# Nanobody substitutions at a mixed aromatic and charged site on N-acetylglutamate synthase

This site on N-acetylglutamate synthase sets aromatic and aliphatic side chains, mostly on strands, among charged and polar groups. A binder must shield the nonpolar surface from water while compensating any polar groups it buries.

Target sequence: MSRSLDGLVLAPVADQAPGQVGTRTRFTYHEEDGVIWADYAGGDVVRGHLVGTREGDRLDFRYVQLKHDGTTSSGHCVSTVLALPDGRVRLEETWSWESQEGSGTSVVEQVTEHDG

Starting nanobody (VHH): QLQLVESGGGLVQAGGSMRLSCAASGFTVIDAMGWHRQAPGKQRELVAKIYYGTTTYDDSVKGRFTISRDNTKNTVYLQMNSLKVEDTAVYYCAAYVERRYGTDDYWGQGTQVTVSS

Computed backbone of the complex, before any changes:
């Protein structure tokens, strides 16, 4: 049974690559009574929001985001909540756009360095 | 382990030809691949990009360079003909993976192309 997402900061695995410091997409997740929501920004995203539900280790949510070029996009995502051997959270995501054509996958993980 | 490995660079005489290759490994899906270049003291610039069969070229290379992709091997090629001294640069392979939060960019280490007069 995976822990609560409430207050966790996650980032794409690609944005946590060693050796380079730069703008990264960061997700601040919240969870209460089977409801999940998050705010995110970084990379191509000026502001993003998601809201949905959690049942067991399955997240089912919709997201909306504003990009730096002034356009918005939105979609639907299902995420599987996993625990890494070191206790950090990993989300494996399958998503599809609703504002445009396309679908894909992504992985976000709890950030390994928390300097404040 | 996600990795992009460029090959094929080196020294070539002006007017000559050269073919660059880039093999991508560890990727499940790559939505686009491309080549960028960086000359000394200049910013990295797009040379050519291929997105599901659609190609885009910088104006300075149109008619001389051809990008192609072997999707079965996740390998992208750049055929460079009629090379000019101003084509001298480090050429970087790029892979682009579309995510819900944006496009993840992955880069190779680069290969030097030197065009001598």
């Amino acid at each position: 049974m995976s822990r609560s997402l409430d207050g966790l900061v996650l980032a794409p695995v690609a944005d946590q690559a060693p050796g380079q410091v730069g703008t990264r997409t960061r997700f601040t997740y919240h969870e209460e009574d089977g409801v999940i929501w998050a705010d995110y920004a970084g990379g191509d995203v000026v502001r993003g929001h998601l809201v949905g539900t959690r049942e067991g280790d399955r997240l089912d949510f919709r997201y909306v985001q504003l990009k730096h070029d002034g356009t918005t996009s939105s979609g639907h995502c299902v995420s599987t909540v996993l625990a890494l051997p070191d206790g950090r959270v990993r989300l494996e995501e399958t998503w599809s756009w609703e504002s445009q054509e396309g679908s894909g996958t992504s992985v976000v993980e709890q950030v390994t360095e928390h300097d404040g | 382990q996600l990795q992009l490995v460029e090959s094929g660079g080196g020294l070539v005489q002006a007017g000559g030809s050269m073919r660059l290759s880039c093999a991508a490994s560890g990727f499940t899906v790559i939505d686009a691949m491309g080549w960028h270049r960086q000359a000394p003291g200049k910013q990295r610039e797009l040379v050519a990009k291929i997105y599901y069969g659609t190609t885009t070229y910088d104006d300075s290379v149109k008619g001389r360079f051809t990008i192609s992709r072997d999707n079965t091997k996740n390998t992208v090629y750049l055929q460079m003909n009629s090379l000019k001294v101003e084509d001298t640069a480090v050429y970087y392979c790029a892979a682009y993976v579309e995510r819900r939060y944006g496009t993840d960019d992955y880069w190779g280490q680069g290969t030097q192309v030197t065009v001598s007069s």

Nothing here is measured in a laboratory: all structures are predicted, and each effect is judged from the computed interface. Numbering is sequential along each chain rather than by an antibody scheme. Each mutant is made from, and compared with, the baseline, meaning the best design so far. Residues belong to the binder unless identified as the target's.

## R100F and G102Y

Per the model, R100F with G102Y probably enhances recognition of the target. In CDR3, R100 lies against target F27, F61, Y63, C77 and W95 and forms a salt bridge with target E93. Phenylalanine gives up that bridge but keeps the backbone hydrogen bond to target Q65, and its ring plausibly suits this aromatic pocket. Y102 reaches target P18, whereas glycine only grazes target D44.

The pose also shifts, bringing V29, D31 and E98 to target E101, Q100 and K67, respectively. Neither substitution can be credited alone, and both enter the baseline.

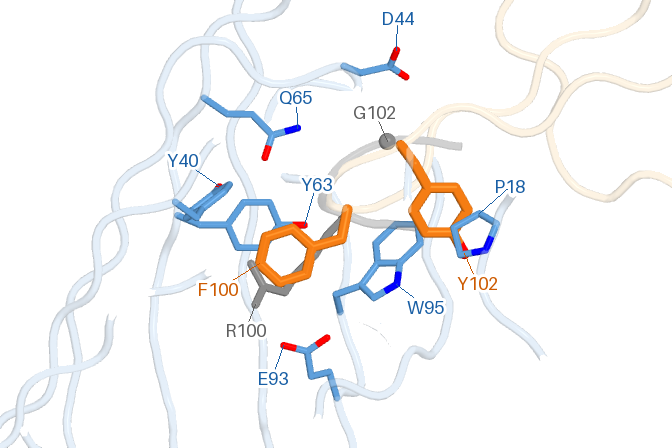
R100F and G102Y, with old side chains gray, new ones orange, and target residues including P18, Y63 and W95 blue. Here and below, any dashes link polar atoms that lie close in one sampled model; only those that persist from model to model count as bonds in the text.

## D31G and R99G

The modeled complex suggests that D31G with R99G loosens binding relative to the baseline. Position 31, in CDR1, loses its hydrogen bond to target Q100, and position 99, in CDR3, no longer rests on target W95. Two glycines may also make the loops costlier to order. The baseline stands.

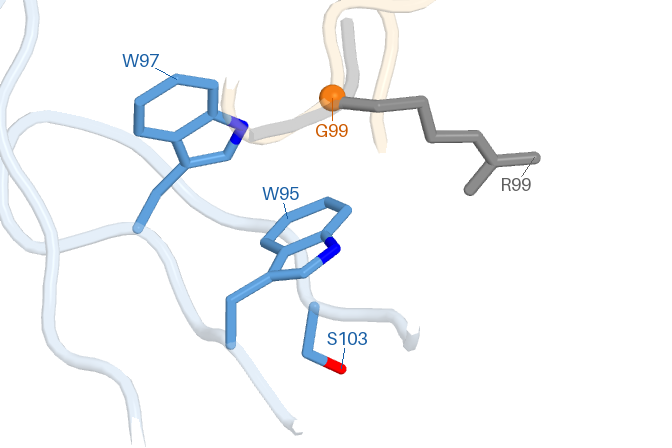
R99G beside target W95, W97 and S103.

## F100V and Y102F

F100V with Y102F is expected to weaken binding greatly. The mutant cannot be placed reliably, so its contacts are unknown. Valine may be too short to span the pocket around target Y63 and W95, although the hydroxyl lost at 102 could also matter. Neither change is kept.

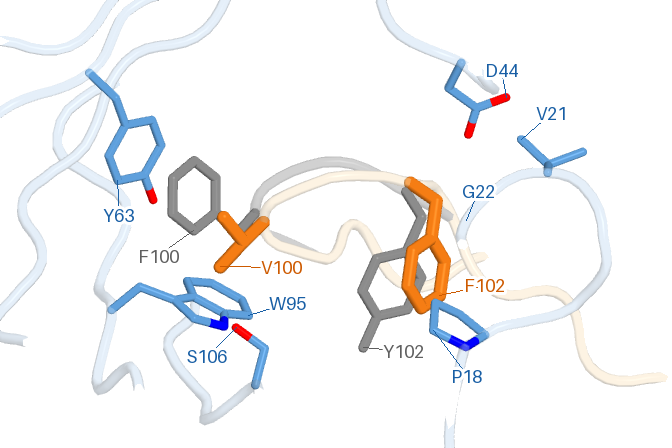
F100V and Y102F laid onto the baseline pose, near target P18, Y63 and W95.

## E98H and T103K

According to the model, E98H with T103K probably impairs recognition severely. In the baseline CDR3, E98 pairs with target K67 and hydrogen-bonds to target Q100, while T103 bonds to target D44. No dependable pose emerges, so the loss of the salt bridge is only a candidate explanation. The pair is dropped.

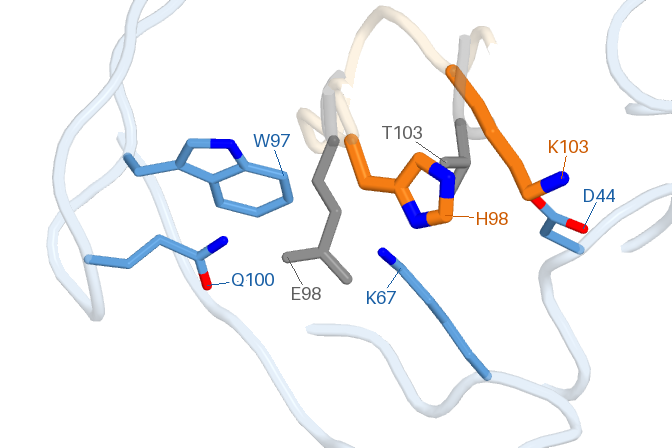
E98H and T103K superimposed on the baseline pose, with target D44, K67, W97 and Q100.

## Y101K and D104R

Modeling suggests that Y101K with D104R loosens binding sharply. The baseline's Y101 ring covers target P12, T25, F27 and S106, whereas D104 merely brushes target P18. Putting a charge on that largely nonpolar patch seems the likelier cost, but the mutant's placement is too uncertain to tell. The baseline is unchanged.

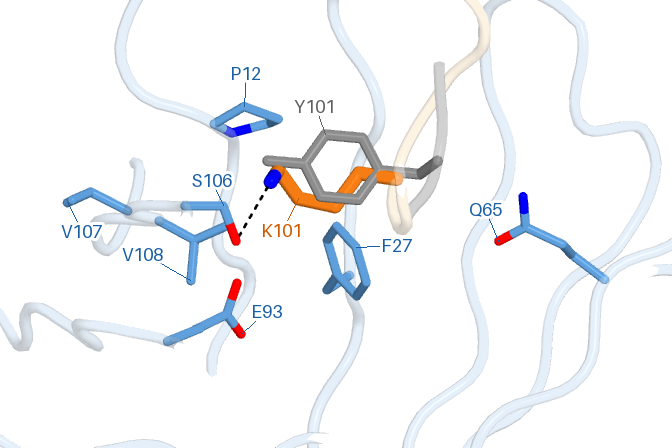
Y101K with target P12, F27, E93 and S106.

## Y101N and Y102F

Y101N with Y102F is expected to weaken binding substantially, and is not retained. Again the complex has no trustworthy geometry. Small, polar asparagine presumably cannot replace a ring against target P12 and F27, though a contribution from Y102F cannot be excluded.

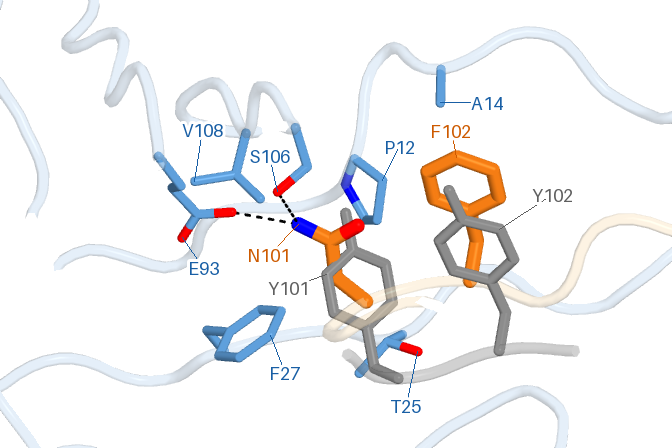
Y101N and Y102F near target P12, T25, F27 and V108.

## Y101F and T103K

Per the model, Y101F with T103K probably enhances recognition. F101 keeps the tyrosine's contacts and adds target V108, suggesting that this patch needs no hydroxyl. K103 exchanges threonine's hydrogen bonds to target D44 for a salt bridge, and Y51 in CDR2 gains a hydrogen bond to target K67.

Both substitutions are carried forward. Because T103K is tolerated here, E98H becomes the likelier cause of the earlier loss.

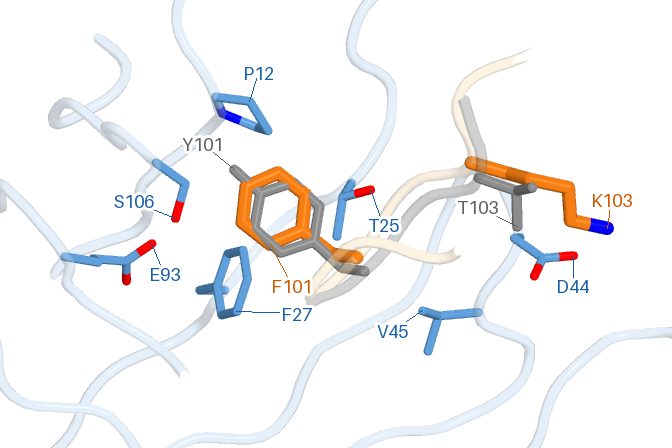
Y101F and T103K with target P12, F27, D44 and S106.

## Y102Q and D105N

The modeled complex suggests that Y102Q with D105N loosens binding markedly. Y102, which now only skims target T105, gives way to a glutamine that hydrogen-bonds to target Q20. Binder position 105 hardly meets target G19 in either form. These local contacts do not explain so large a decline, although Y51 also loses its hold on target K67 and T71. The baseline remains.

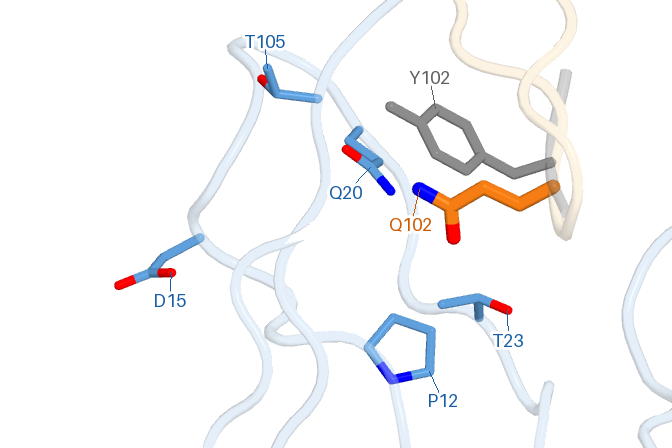
Y102Q near target Q20, T23 and T105.

## D31N and Y51R

D31N with Y51R is expected to improve binding. Position 31 moves its hydrogen bond from target Q100 to the backbone of target E101, and removing its charge may ease the approach to that acidic residue. R51 stays against target T71 and bonds to target Q100 instead of K67, whose positive charge is now unfavorably close.

Elsewhere, K49 gains a salt bridge with target D69, Y52 meets target Q100, and V29 meets target G102. This wider engagement plausibly outweighs the repulsion, and the mutant becomes the baseline.

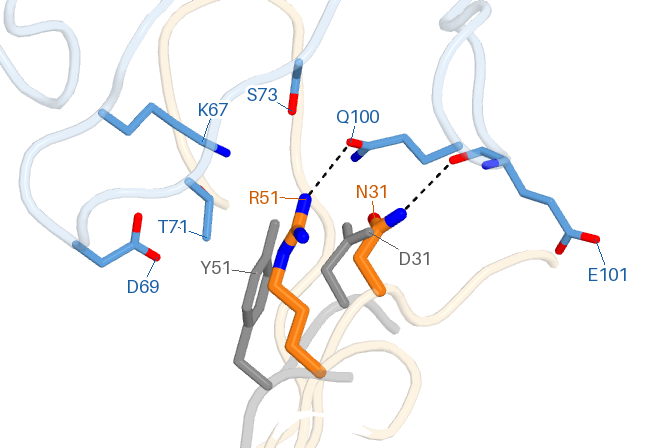
Y51R and D31N with target K67, D69, T71, Q100 and E101.

## V29Y and F100S

The model indicates that V29Y with F100S probably impairs recognition severely. No credible pose results. Serine would leave most of the aromatic pocket empty, while tyrosine might crowd target E101 and G102, where V29 sits. Both are discarded.

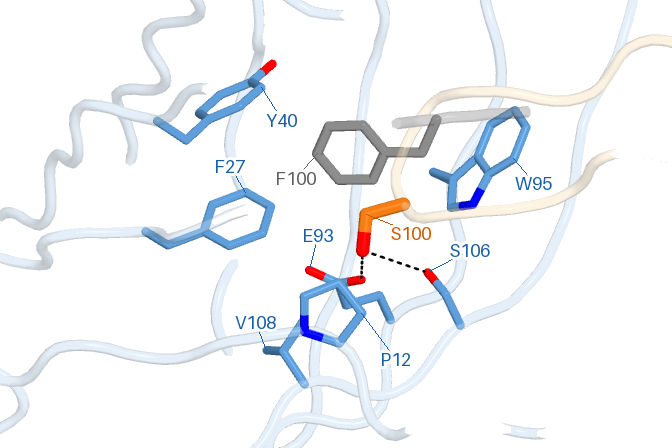
F100S among target F27, Y40, E93 and W95.

## R51L and Y52H

The modeled complex suggests that R51L with Y52H loosens binding considerably. Neither CDR2 position keeps a stable contact, so their interactions with target T71 and Q100 vanish, along with the N31 hydrogen bond and the K49 salt bridge. A renewed salt bridge from K103 to target D44 apparently cannot compensate, and the baseline holds.

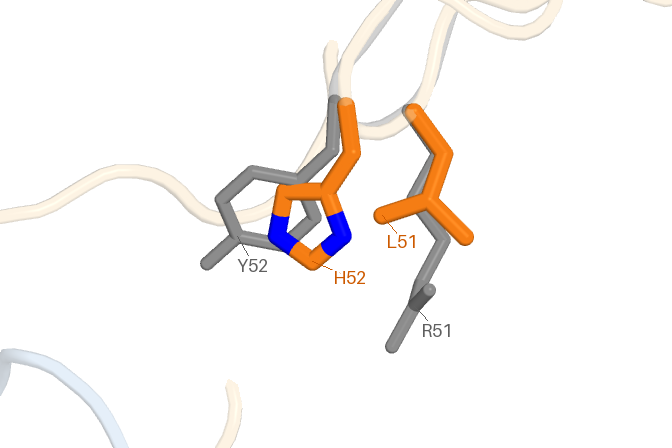
R51L and Y52H, with the old binder laid onto the new pose and no target residue near enough to draw.

## V29H and E98Y

V29H with E98Y is expected to weaken binding. H29 retains valine's contacts. Y98 lies against target K67, D69 and T71 and hydrogen-bonds to the latter two, but forfeits glutamate's salt bridge to target K67 and its bond to target Q100. Those interactions may be worth more than the added packing, though histidine could share the blame. Neither is adopted.

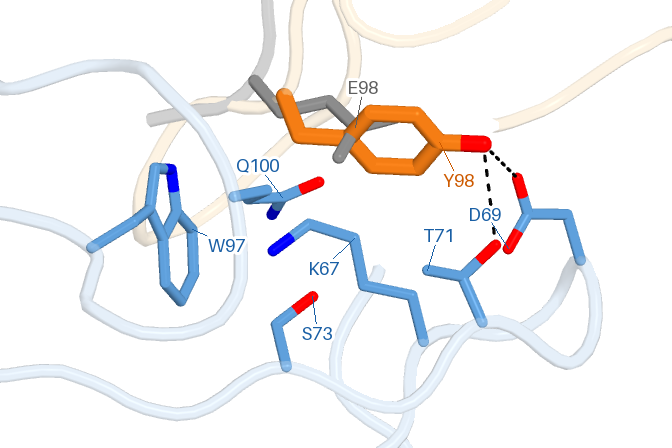
E98Y beside target K67, D69, T71 and Q100.

## R51E and F100L

Per the model, R51E with F100L probably impairs recognition greatly. The binder's placement is unresolved. Glutamate might complement target K67 but could be repelled by target D69, and leucine, though hydrophobic, lacks the flat face that F100 offers the pocket. The baseline is retained.

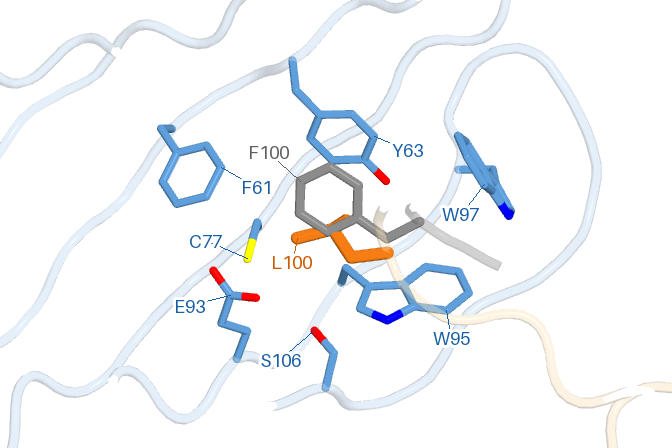
F100L among target F61, Y63, C77 and W95.

## F100L and K103H

Modeling suggests that F100L with K103H loosens binding drastically, and the pair is set aside. There is no reliable pose to inspect. In this baseline K103 bonds to target D44 only through its backbone, which histidine could also do, so suspicion falls on the leucine shared with the previous mutant.

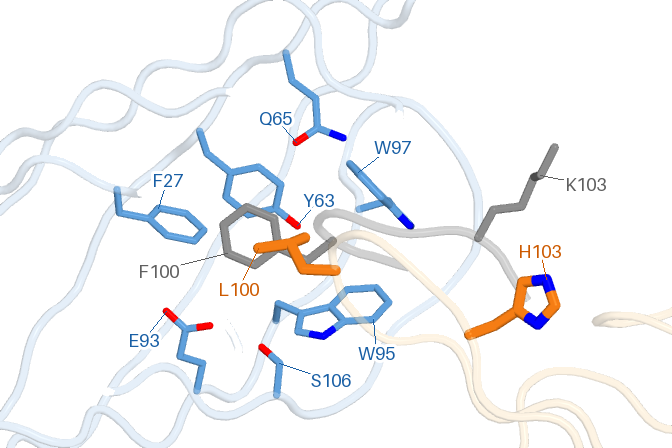
F100L and K103H with target F27, Y63, Q65 and W95.

## F100Y and K103T

F100Y with K103T is expected to improve binding. Y100 preserves the packing against target Y40, Y63 and W95 and the backbone bond to target Q65, but loses target F27, F61 and E93 and shows no new hydrogen bond. Its contacts alone therefore do not explain the gain.

T103 keeps the backbone bond to target D44 and adds a hydrogen bond to target K67, which is no longer close to R51. Y102 also gains target G22. These changes may supply the benefit, and both substitutions are kept.

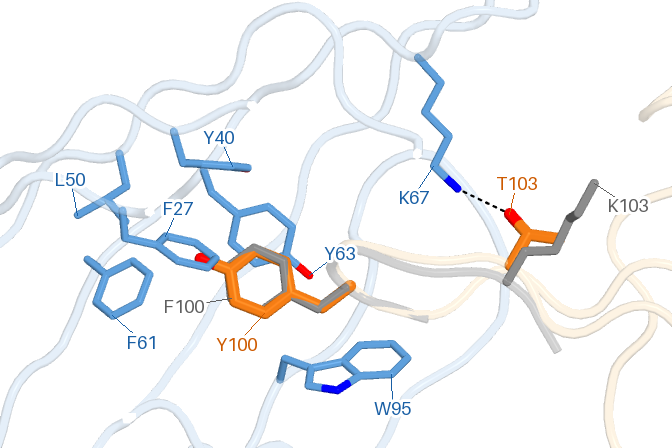
F100Y and K103T with target Y40, Y63, K67 and W95.

## F101W and Y102L

According to the model, F101W with Y102L probably impairs recognition strongly. W101 touches the same residues as phenylalanine, whereas L102 abandons target A17 and G22 and scarcely reaches anything else. The lost tyrosine is the more visible cost, although tryptophan's bulk may add strain. The baseline stays.

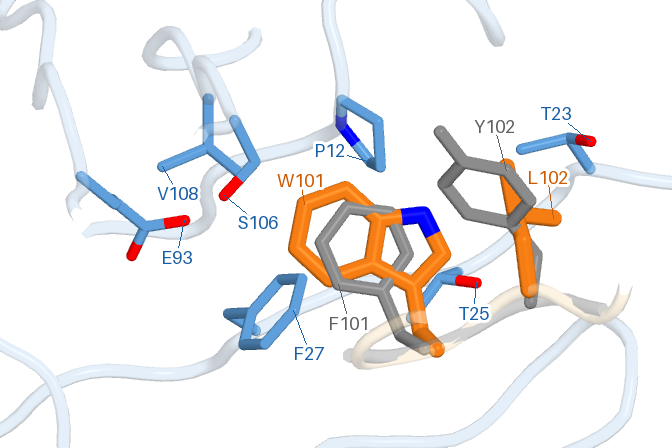
F101W and Y102L near target P12, T23, F27 and V108.

## The resulting design and what the target favors

The best design carries D31N, Y51R, R100Y, Y101F and G102Y, with position 103 restored to threonine. It is predicted to bind far better than the starting nanobody, through a confidently modeled interface.

Final sequence: QLQLVESGGGLVQAGGSMRLSCAASGFTVINAMGWHRQAPGKQRELVAKIRYGTTTYDDSVKGRFTISRDNTKNTVYLQMNSLKVEDTAVYYCAAYVERYFYTDDYWGQGTQVTVSS

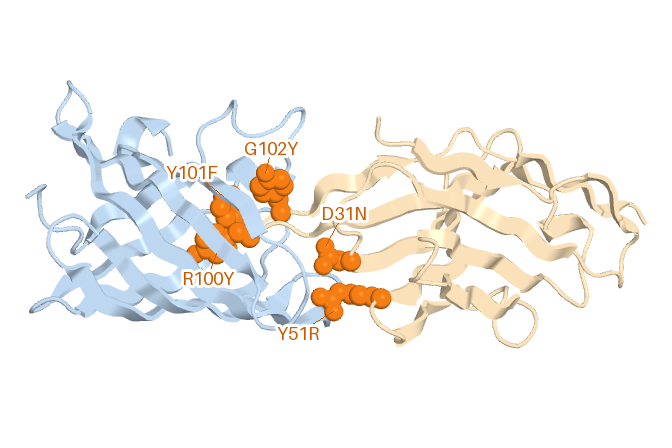
The whole final complex, with the target pale blue, the binder pale orange and side chains that differ from the start as orange spheres.

Because all substitutions come in pairs, preferences at single positions are inferences. The predictions favor three consecutive rings in CDR3: tyrosine or phenylalanine at 100 against target Y40, Y63 and W95; phenylalanine at 101 over target P12, F27 and V108; and tyrosine at 102. Around them, they favor glutamate at 98 and threonine or lysine at 103. In CDR1 and CDR2, compact V29 and the polar side chains of N31, K49, R51 and Y52 engage target D69, T71 and the target loop from Q100 to G102.

The predictions argue against small or aliphatic residues at 100, lysine or asparagine at 101, and replacement of E98 or Y102. They also disfavor glycines at 31 and 99 together, and substitutions that detach CDR2 from the target.